Fitting a minibinder to a VOC family protein

A tyrosine sits beside a phenylalanine on a loop of the target, a VOC family protein from Actinomycetes, giving the site a distinctive aromatic edge. Our binder is a 78-residue miniprotein that approaches it with a strand and a helix. Every structure and outcome described here is computed, with each design judged at its predicted interface, and none is measured.

Target sequence: MTTGNPHSQSVIPRVFVREPAGFVTFLRDIFGAQGEFHDGRPADVVIGDSVIMVSGIEERGEFPAFLYIYVENADAAFHRALDAGAESLEEPADMFYGDRRAMIRDPFGNILQIAHRVV

Starting binder: KEIWAKGFVIYLEKEGGKLYVVVVVTLAVREPGEPPEAKTKTFKYYLPPGLSEDEQIREITKSQDKAAMEFMEELEAS

The two are predicted to dock like this:
């Protein structure tokens, strides 16, 4: 039952930030995301096999996203994020459930857990 | 038997005027010589009022870890 479509997920998270173009650039730099933001429309941003939608907060109040993002190397992504202005909330560590996980508050106010499968 | 995390979905839910952290944990379980099987369970934890944003994040993260631990222990025992 393979669609051949990168959209294997049934749920697409929506993220609202003050500077959506900058956020999309951050996602590209830290997570290798693909996508671009254009005024007046949400951006579909591909991260690995998943898609999220990034919008500005125009008429809405801001509320942070809380995402768990799998990457090839959690330590490398964590340090790239810090270099890009993110705040460390948890340094990378091996979790009992088989992931190596870090946690940051990104420069846009979101909470991002960054992980890779240890084994 | 091997058990590892496949995913977490975490959100807040308001019920009866109280706020809860809902953690949906998906774990993979593999019996020796068999393909892995995904199992999912939902946990709900009370989130006290009056917490700062940083305190809320820490409580949510503790709830996440508690849910994962509890579900792993449940699957190990089965």
């Amino acid at each position: 039952m393979t669609t051949g479509n990168p959209h294997s997920q049934s749920v697409i998270p929506r993220v609202f930030v003050r500077e959506p173009a900058g956020f999309v650039t951050f996602l590209r730099d830290i997570f290798g995301a693909q996508g671009e933001f254009h005024d007046g429309r949400p951006a579909d941003v591909v991260i690995g096999d998943s898609v999220i939608m990034v919008s500005g907060i125009e008429e809405r109040g801001e509320f942070p996203a809380f995402l768990y993002i799998y990457v090839e190397n959690a330590d490398a992504a964590f340090h790239r994020a810090l270099d890009a202005g993110a705040e460390s909330l948890e340094e990378p560590a091996d979790m009992f459930y088989g992931d190596r996980r870090a946690m940051i508050r990104d420069p846009f106010g979101n909470i991002l857990q960054i992980a890779h499968r240890v084994v | 038997k091997e058990i590892w995390a496949k995913g977490f979905v975490i959100y807040l839910e308001k019920e009866g005027g109280k706020l809860y952290v809902v953690v949906v944990v998906t774990l993979a379980v593999r019996e020796p010589g068999e393909p892995p099987e995904a199992k999912t369970k939902t946990f709900k934890y009370y989130l006290p009022p009056g917490l700062s944003e940083d305190e809320q994040i820490r409580e949510i993260t503790k709830s996440q870890d508690k849910a994962a631990m509890e579900f792993m222990e449940e699957l190990e025992a089965s």

That tyrosine is the target's Tyr97, and it shares a backbone hydrogen bond with Ala5 on the binder's first strand. The binder's helix runs across the target's sheet and reaches Phe96 next door. Each round mutates the parent sequence, meaning the best design so far, and is compared with it.

We begin with Lys6→Gln on the first strand, where the lysine only grazes the target's Tyr70 and Arg117. The mutation is a predicted gain for binding and enters the parent sequence. Glutamine makes the same faint contacts, so the benefit may come from removing a positive charge near the arginine.

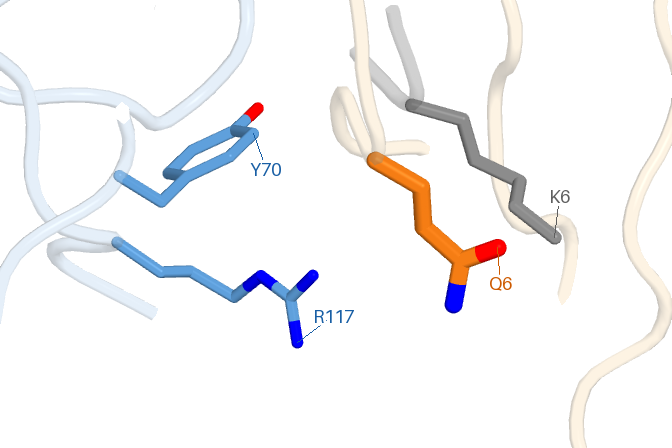
Lys6→Gln near the target's Tyr70 and Arg117, with the old side chain gray, the new one orange and target residues blue. Throughout, dashed lines are the polar contacts of just the one model drawn; the text goes by what most predictions agree on, which may be fewer bonds.

Next comes Gln6→Lys + Glu76→Arg. Gln6 brushes the target's Tyr70 and Arg117, while Glu76, on the helix, has no lasting contact. The pair is predicted to weaken binding and is dropped. Lys6 brushes the same residues, Arg76 finds no partner, and the binder's Asp65 now touches the target's Phe96. Undoing the first round could explain the loss, though Arg76 may contribute.

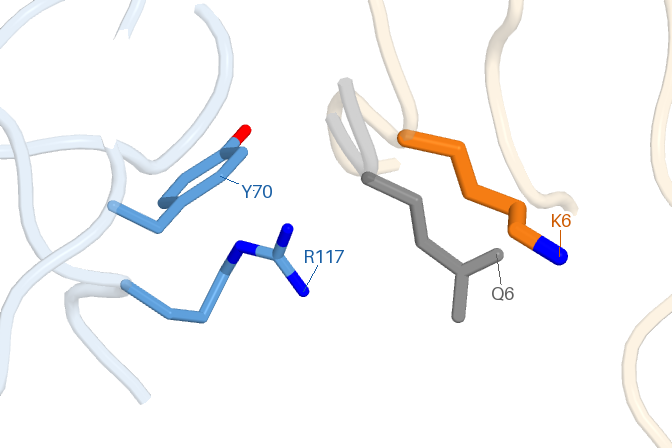
Gln6→Lys beside the target's Tyr70 and Arg117.

Gln64→Asn shortens a helix residue that hydrogen-bonds to the target's Gln113. With it in place, the binder is expected to bind about as before, and Gln64 stays. Asparagine only skims the target's Tyr68, Arg101 and Gln113, which suggests that the original hydrogen bond contributes little.

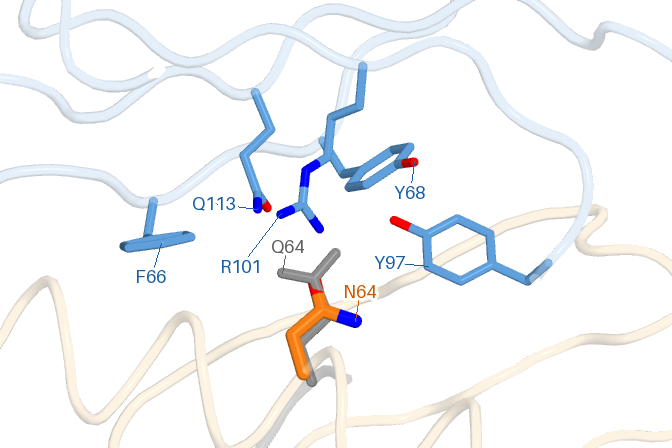
Gln64→Asn among the target's Phe66, Tyr68, Tyr97, Arg101 and Gln113.

Ala5→Val + Gln64→Glu alters the alanine that bonds to and rests against the target's Tyr97, along with the partner of its Gln113. This variant should bind far less tightly than the parent sequence and is discarded. No reliable complex emerges. A branched valine may crowd the backbone pairing, or glutamate may be costly to bury; we cannot separate the two.

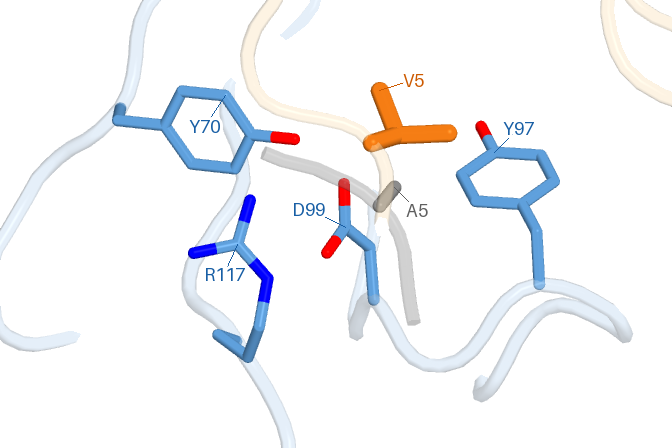
Ala5→Val with the target's Tyr70, Tyr97, Asp99 and Arg117.

In Phe8→Val + Ala68→Leu, the binder's Phe8 starts out against the target's Tyr68 and Tyr97, and its Ala68 against Phe96 and Tyr97. The combination is a large predicted loss, and we leave it behind. The model cannot place the binder with confidence. Removing a ring could leave a cavity and enlarging the alanine could cause a clash, and either might suffice.

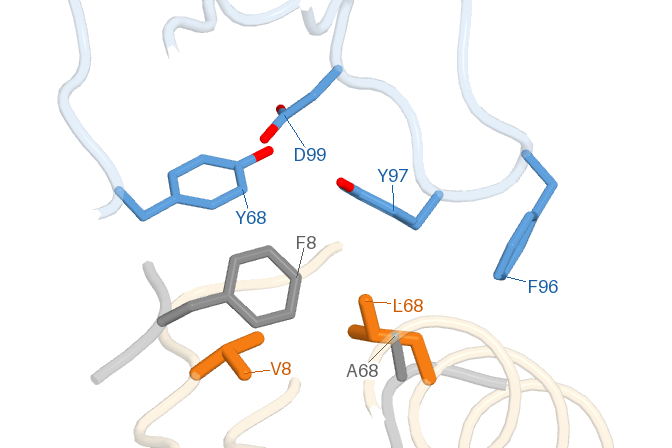
Phe8→Val + Ala68→Leu around the target's Tyr68, Phe96, Tyr97 and Asp99.

Met69→Phe replaces a helix residue lying against the target's Phe96. The calculation predicts weaker binding, so methionine remains. The new ring still meets Phe96, and the contacts alone do not explain the decline. Perhaps a flexible chain fits this surface better than a rigid ring.

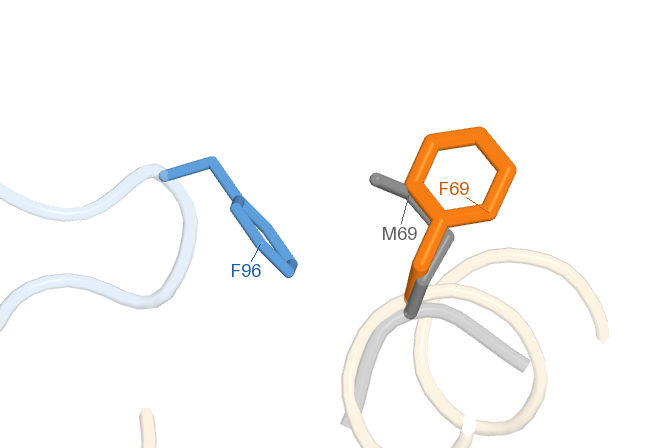
Met69→Phe next to the target's Phe96.

Ala68→Glu returns to the alanine tucked against the target's Phe96 and Tyr97. Carrying this mutation, the binder is expected to hold the target far more loosely, and it is rejected. There is no trustworthy binding arrangement to inspect. This time position 68 is changed alone, and the likely problem is forcing a larger, charged group against two aromatic rings.

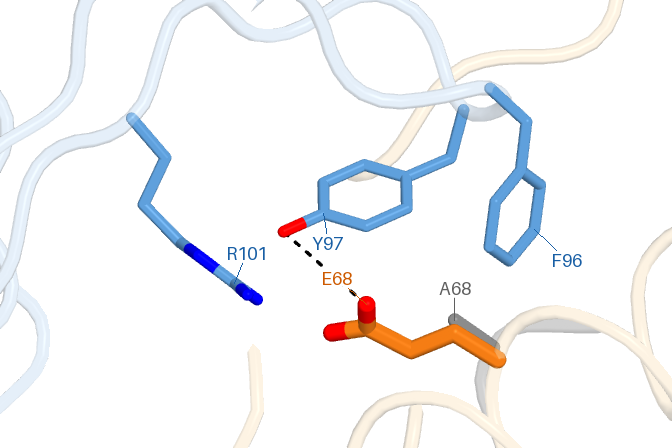
Ala68→Glu with the target's Phe96, Tyr97 and Arg101.

Leu12→Tyr changes a first-strand residue that has no consistent contact with the target. The variant should bind more tightly than the parent sequence, and it takes over that role. Tyr12 settles against the target's Phe63, the binder's Leu19 joins it there, and the binder's Lys14 forms a salt bridge with the target's Glu62. The larger side chain seems to help bring this loop into the interface.

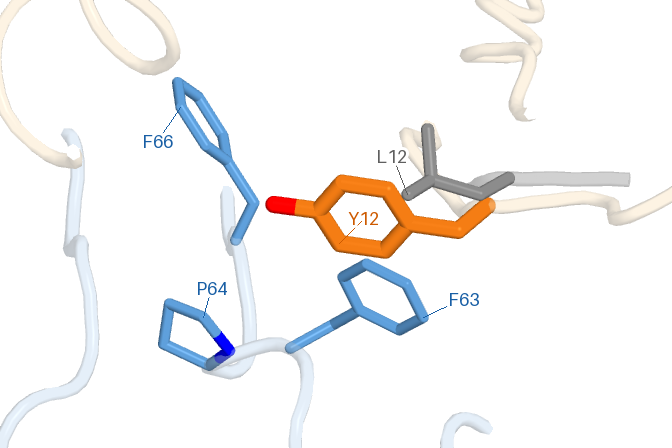
Leu12→Tyr near the target's Phe63, Pro64 and Phe66.

Gln56→Met + Ile60→Thr alters two helix positions: Gln56 has no regular partner, and Ile60 leans on the target's Phe66. Together they are a predicted gain, and both are carried forward. Met56 lies against the target's Phe63 and Pro64, while Thr60 keeps the Phe66 contact. Extra nonpolar coverage of the loop is a plausible reason, but neither mutation is tested alone.

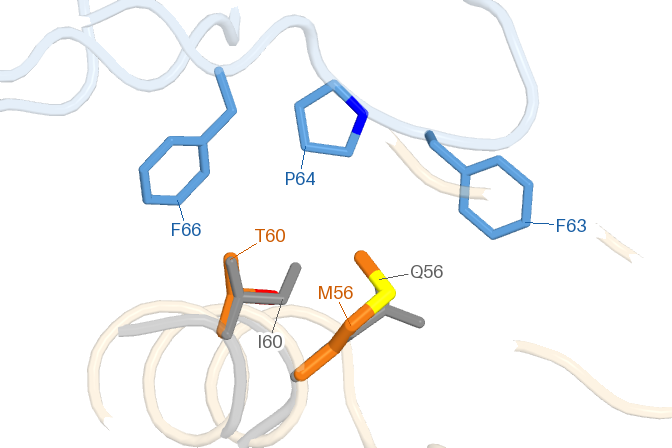
Gln56→Met + Ile60→Thr with the target's Phe63, Pro64 and Phe66.

Ile57→His swaps the helix residue resting on the target's Ile111. It is predicted to weaken binding and is not kept. Histidine touches more of the target, reaching Leu89 and Met103 as well, but the binder's Glu53 loses its salt bridge to the target's Arg105. A polar ring probably suits this greasy patch poorly, so more contact need not mean better contact.

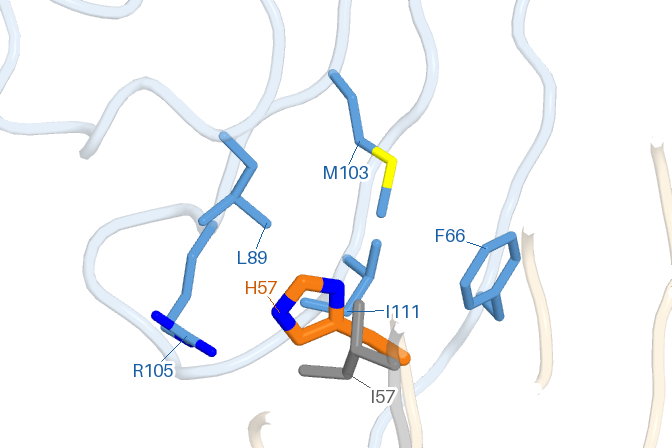
Ile57→His among the target's Phe66, Leu89, Met103, Arg105 and Ile111.

With Phe8→Tyr + Ile10→Val, we change the first-strand residues that meet the target's Tyr68 and Tyr97 (Phe8) and its Phe66 (Ile10). The resulting binder is modelled as binding far more loosely, and the parent sequence stands. Its position on the target becomes uncertain. Both mutations look conservative, yet a snug site may have no room for an added hydroxyl, and valine may leave a gap. Either could be responsible.

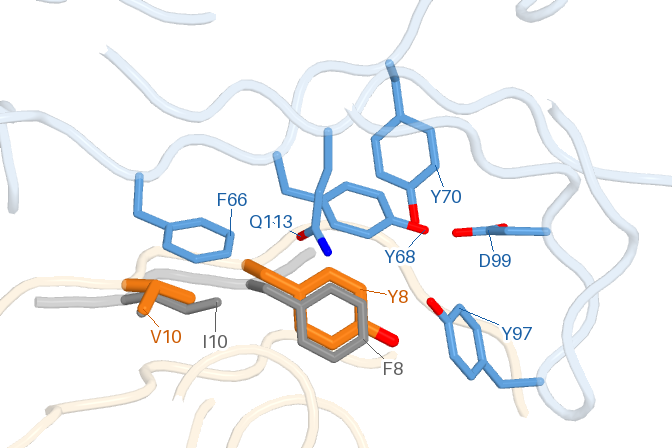
Phe8→Tyr + Ile10→Val with the target's Phe66, Tyr68, Tyr70, Tyr97, Asp99 and Gln113.

Gln6→Lys + Phe8→Gln revisits Gln6, which by now has a backbone hydrogen bond with the target's Arg117, and Phe8, against the target's Tyr68 and Tyr97. This variant should bind much less tightly than the parent sequence and is set aside. No dependable complex is found. Earlier designs with Lys6 still sit on the target, so suspicion falls mainly on losing the ring, although Phe8 is never mutated by itself.

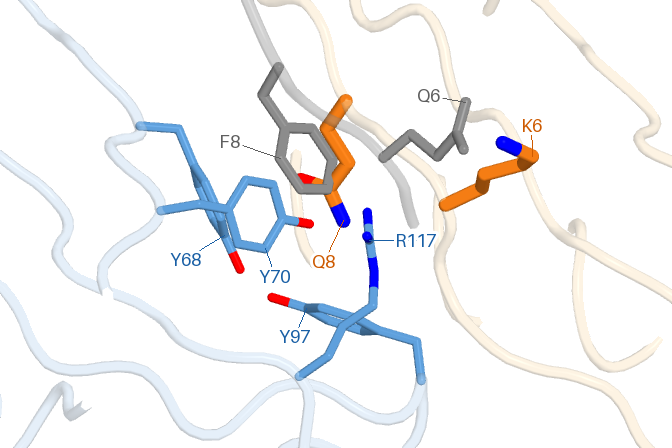
Gln6→Lys + Phe8→Gln near the target's Tyr68, Tyr70, Tyr97 and Arg117.

Tyr12→Ala + Leu19→Glu changes two residues that lie on the target's Phe63, one from the first strand and one from the second. The pair is a predicted loss and goes no further. Ala12 still touches Phe63, but Glu19 sits close to the target's Glu62. Reduced nonpolar coverage and repulsion between like charges could both play a part.

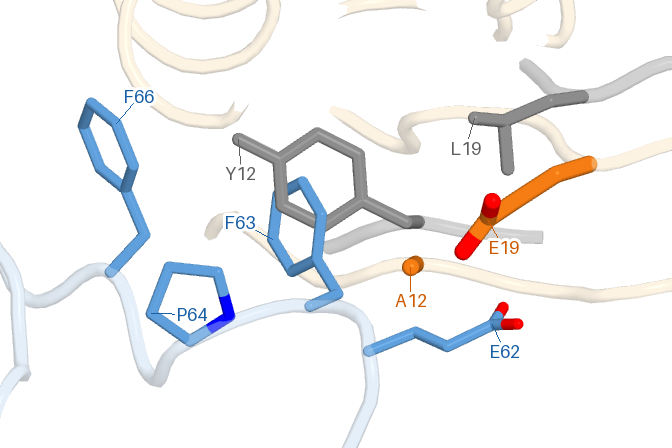
Tyr12→Ala + Leu19→Glu by the target's Glu62, Phe63, Pro64 and Phe66.

Thr61→Val concerns a helix residue in only glancing contact with the target's Phe66, Glu90, Arg101, Met103 and Gln113. It is predicted to leave binding about unchanged, so threonine is retained. Valine fits more closely against Phe66 and Met103, but these mixed polar and nonpolar surroundings apparently suit either of the two similarly shaped residues.

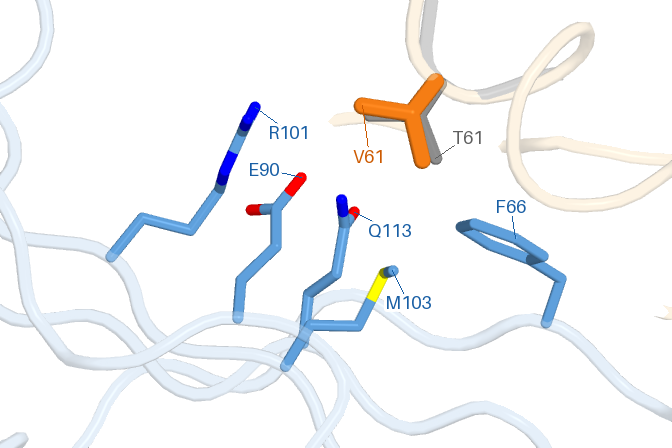
Thr61→Val among the target's Phe66, Glu90, Arg101, Met103 and Gln113.

Leu19→Glu now appears alone, replacing the leucine on the target's Phe63. With this mutation the binder is expected to bind more loosely, and leucine stays. Glu19 makes no stable contact, and the binder's Glu53 loses a salt bridge with the target's Arg60. Glutamate is thus unfavorable even with the binder's Tyr12 present, probably because it gives up nonpolar packing beside an acidic residue.

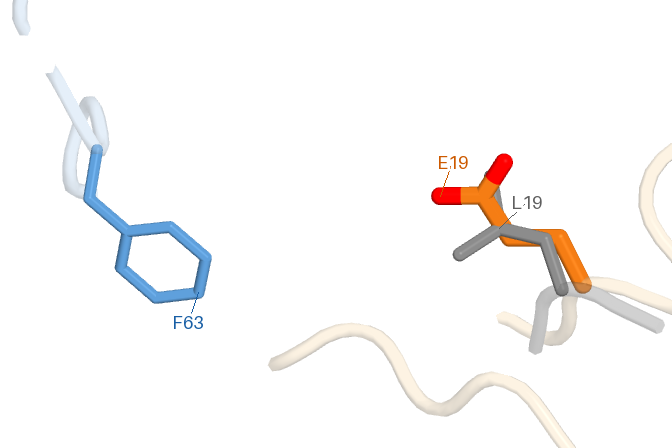
Leu19→Glu near the target's Phe63.

Asp65→Asn removes the charge from a helix residue that forms a salt bridge with the target's Arg101. The variant should bind about as well as the parent sequence, which is left as it is. Asn65 hydrogen-bonds to Arg101, and the binder's Gln64 now does too, plausibly making up for the lost charge pair.

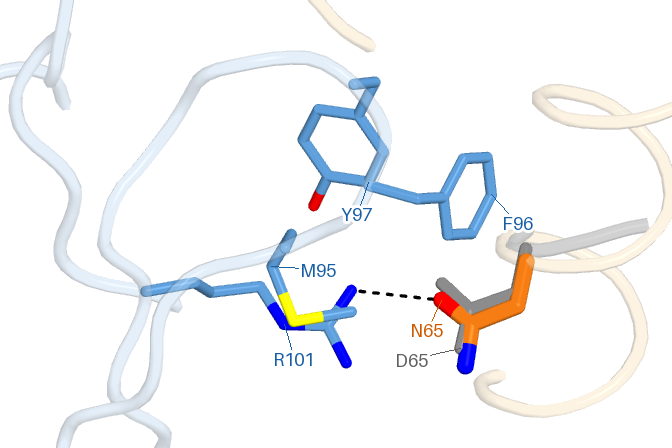
Asp65→Asn with the target's Met95, Phe96, Tyr97 and Arg101.

The best design overall carries Lys6→Gln + Leu12→Tyr + Gln56→Met + Ile60→Thr. It is predicted to bind far better than the starting design, and its interface is modelled with confidence.

Final binder: KEIWAQGFVIYYEKEGGKLYVVVVVTLAVREPGEPPEAKTKTFKYYLPPGLSEDEMIRETTKSQDKAAMEFMEELEAS

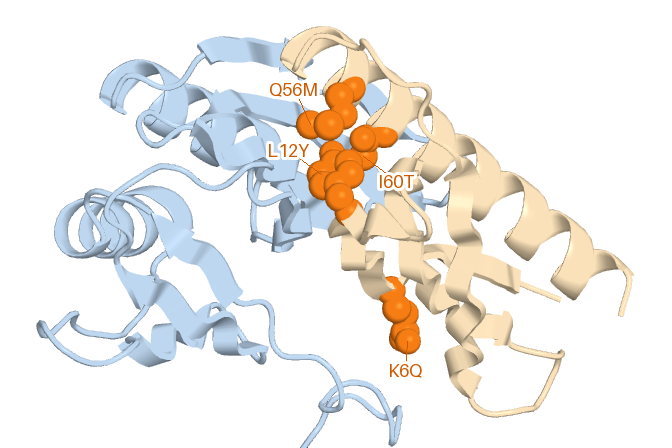
The whole final complex, with the target pale blue, the binder pale orange and the side chains that differ from the start as orange spheres.

For this target, the predictions favor a close nonpolar fit around its aromatic residues. At the target's Tyr68, Phe96 and Tyr97, they favor the binder's Phe8, small alanines at 5 and 68, and methionine at 69, with Met72 adding contact. Avoid glutamate at 68 and phenylalanine at 69. Treat positions 5, 8 and 10 cautiously too, although the evidence there comes only from paired mutations.

The target's Phe63 and Pro64 are best covered by the binder's Tyr12, Leu19 and Met56, with Ile10 and Thr60 on the neighboring Phe66 and an aliphatic Ile57 on the target's Ile111. Avoid an acid at 19 and histidine at 57.

Among the polar contacts, the predictions favor neutral glutamine over lysine at binder position 6, near the target's Arg117. The best design also pairs its Lys14 with the target's Glu62, its Glu53 with Arg60 and Arg105, and its Asp54 with Arg105. Binder positions 61, 64 and 65 are more forgiving, each accepting a similar side chain with little predicted change in binding.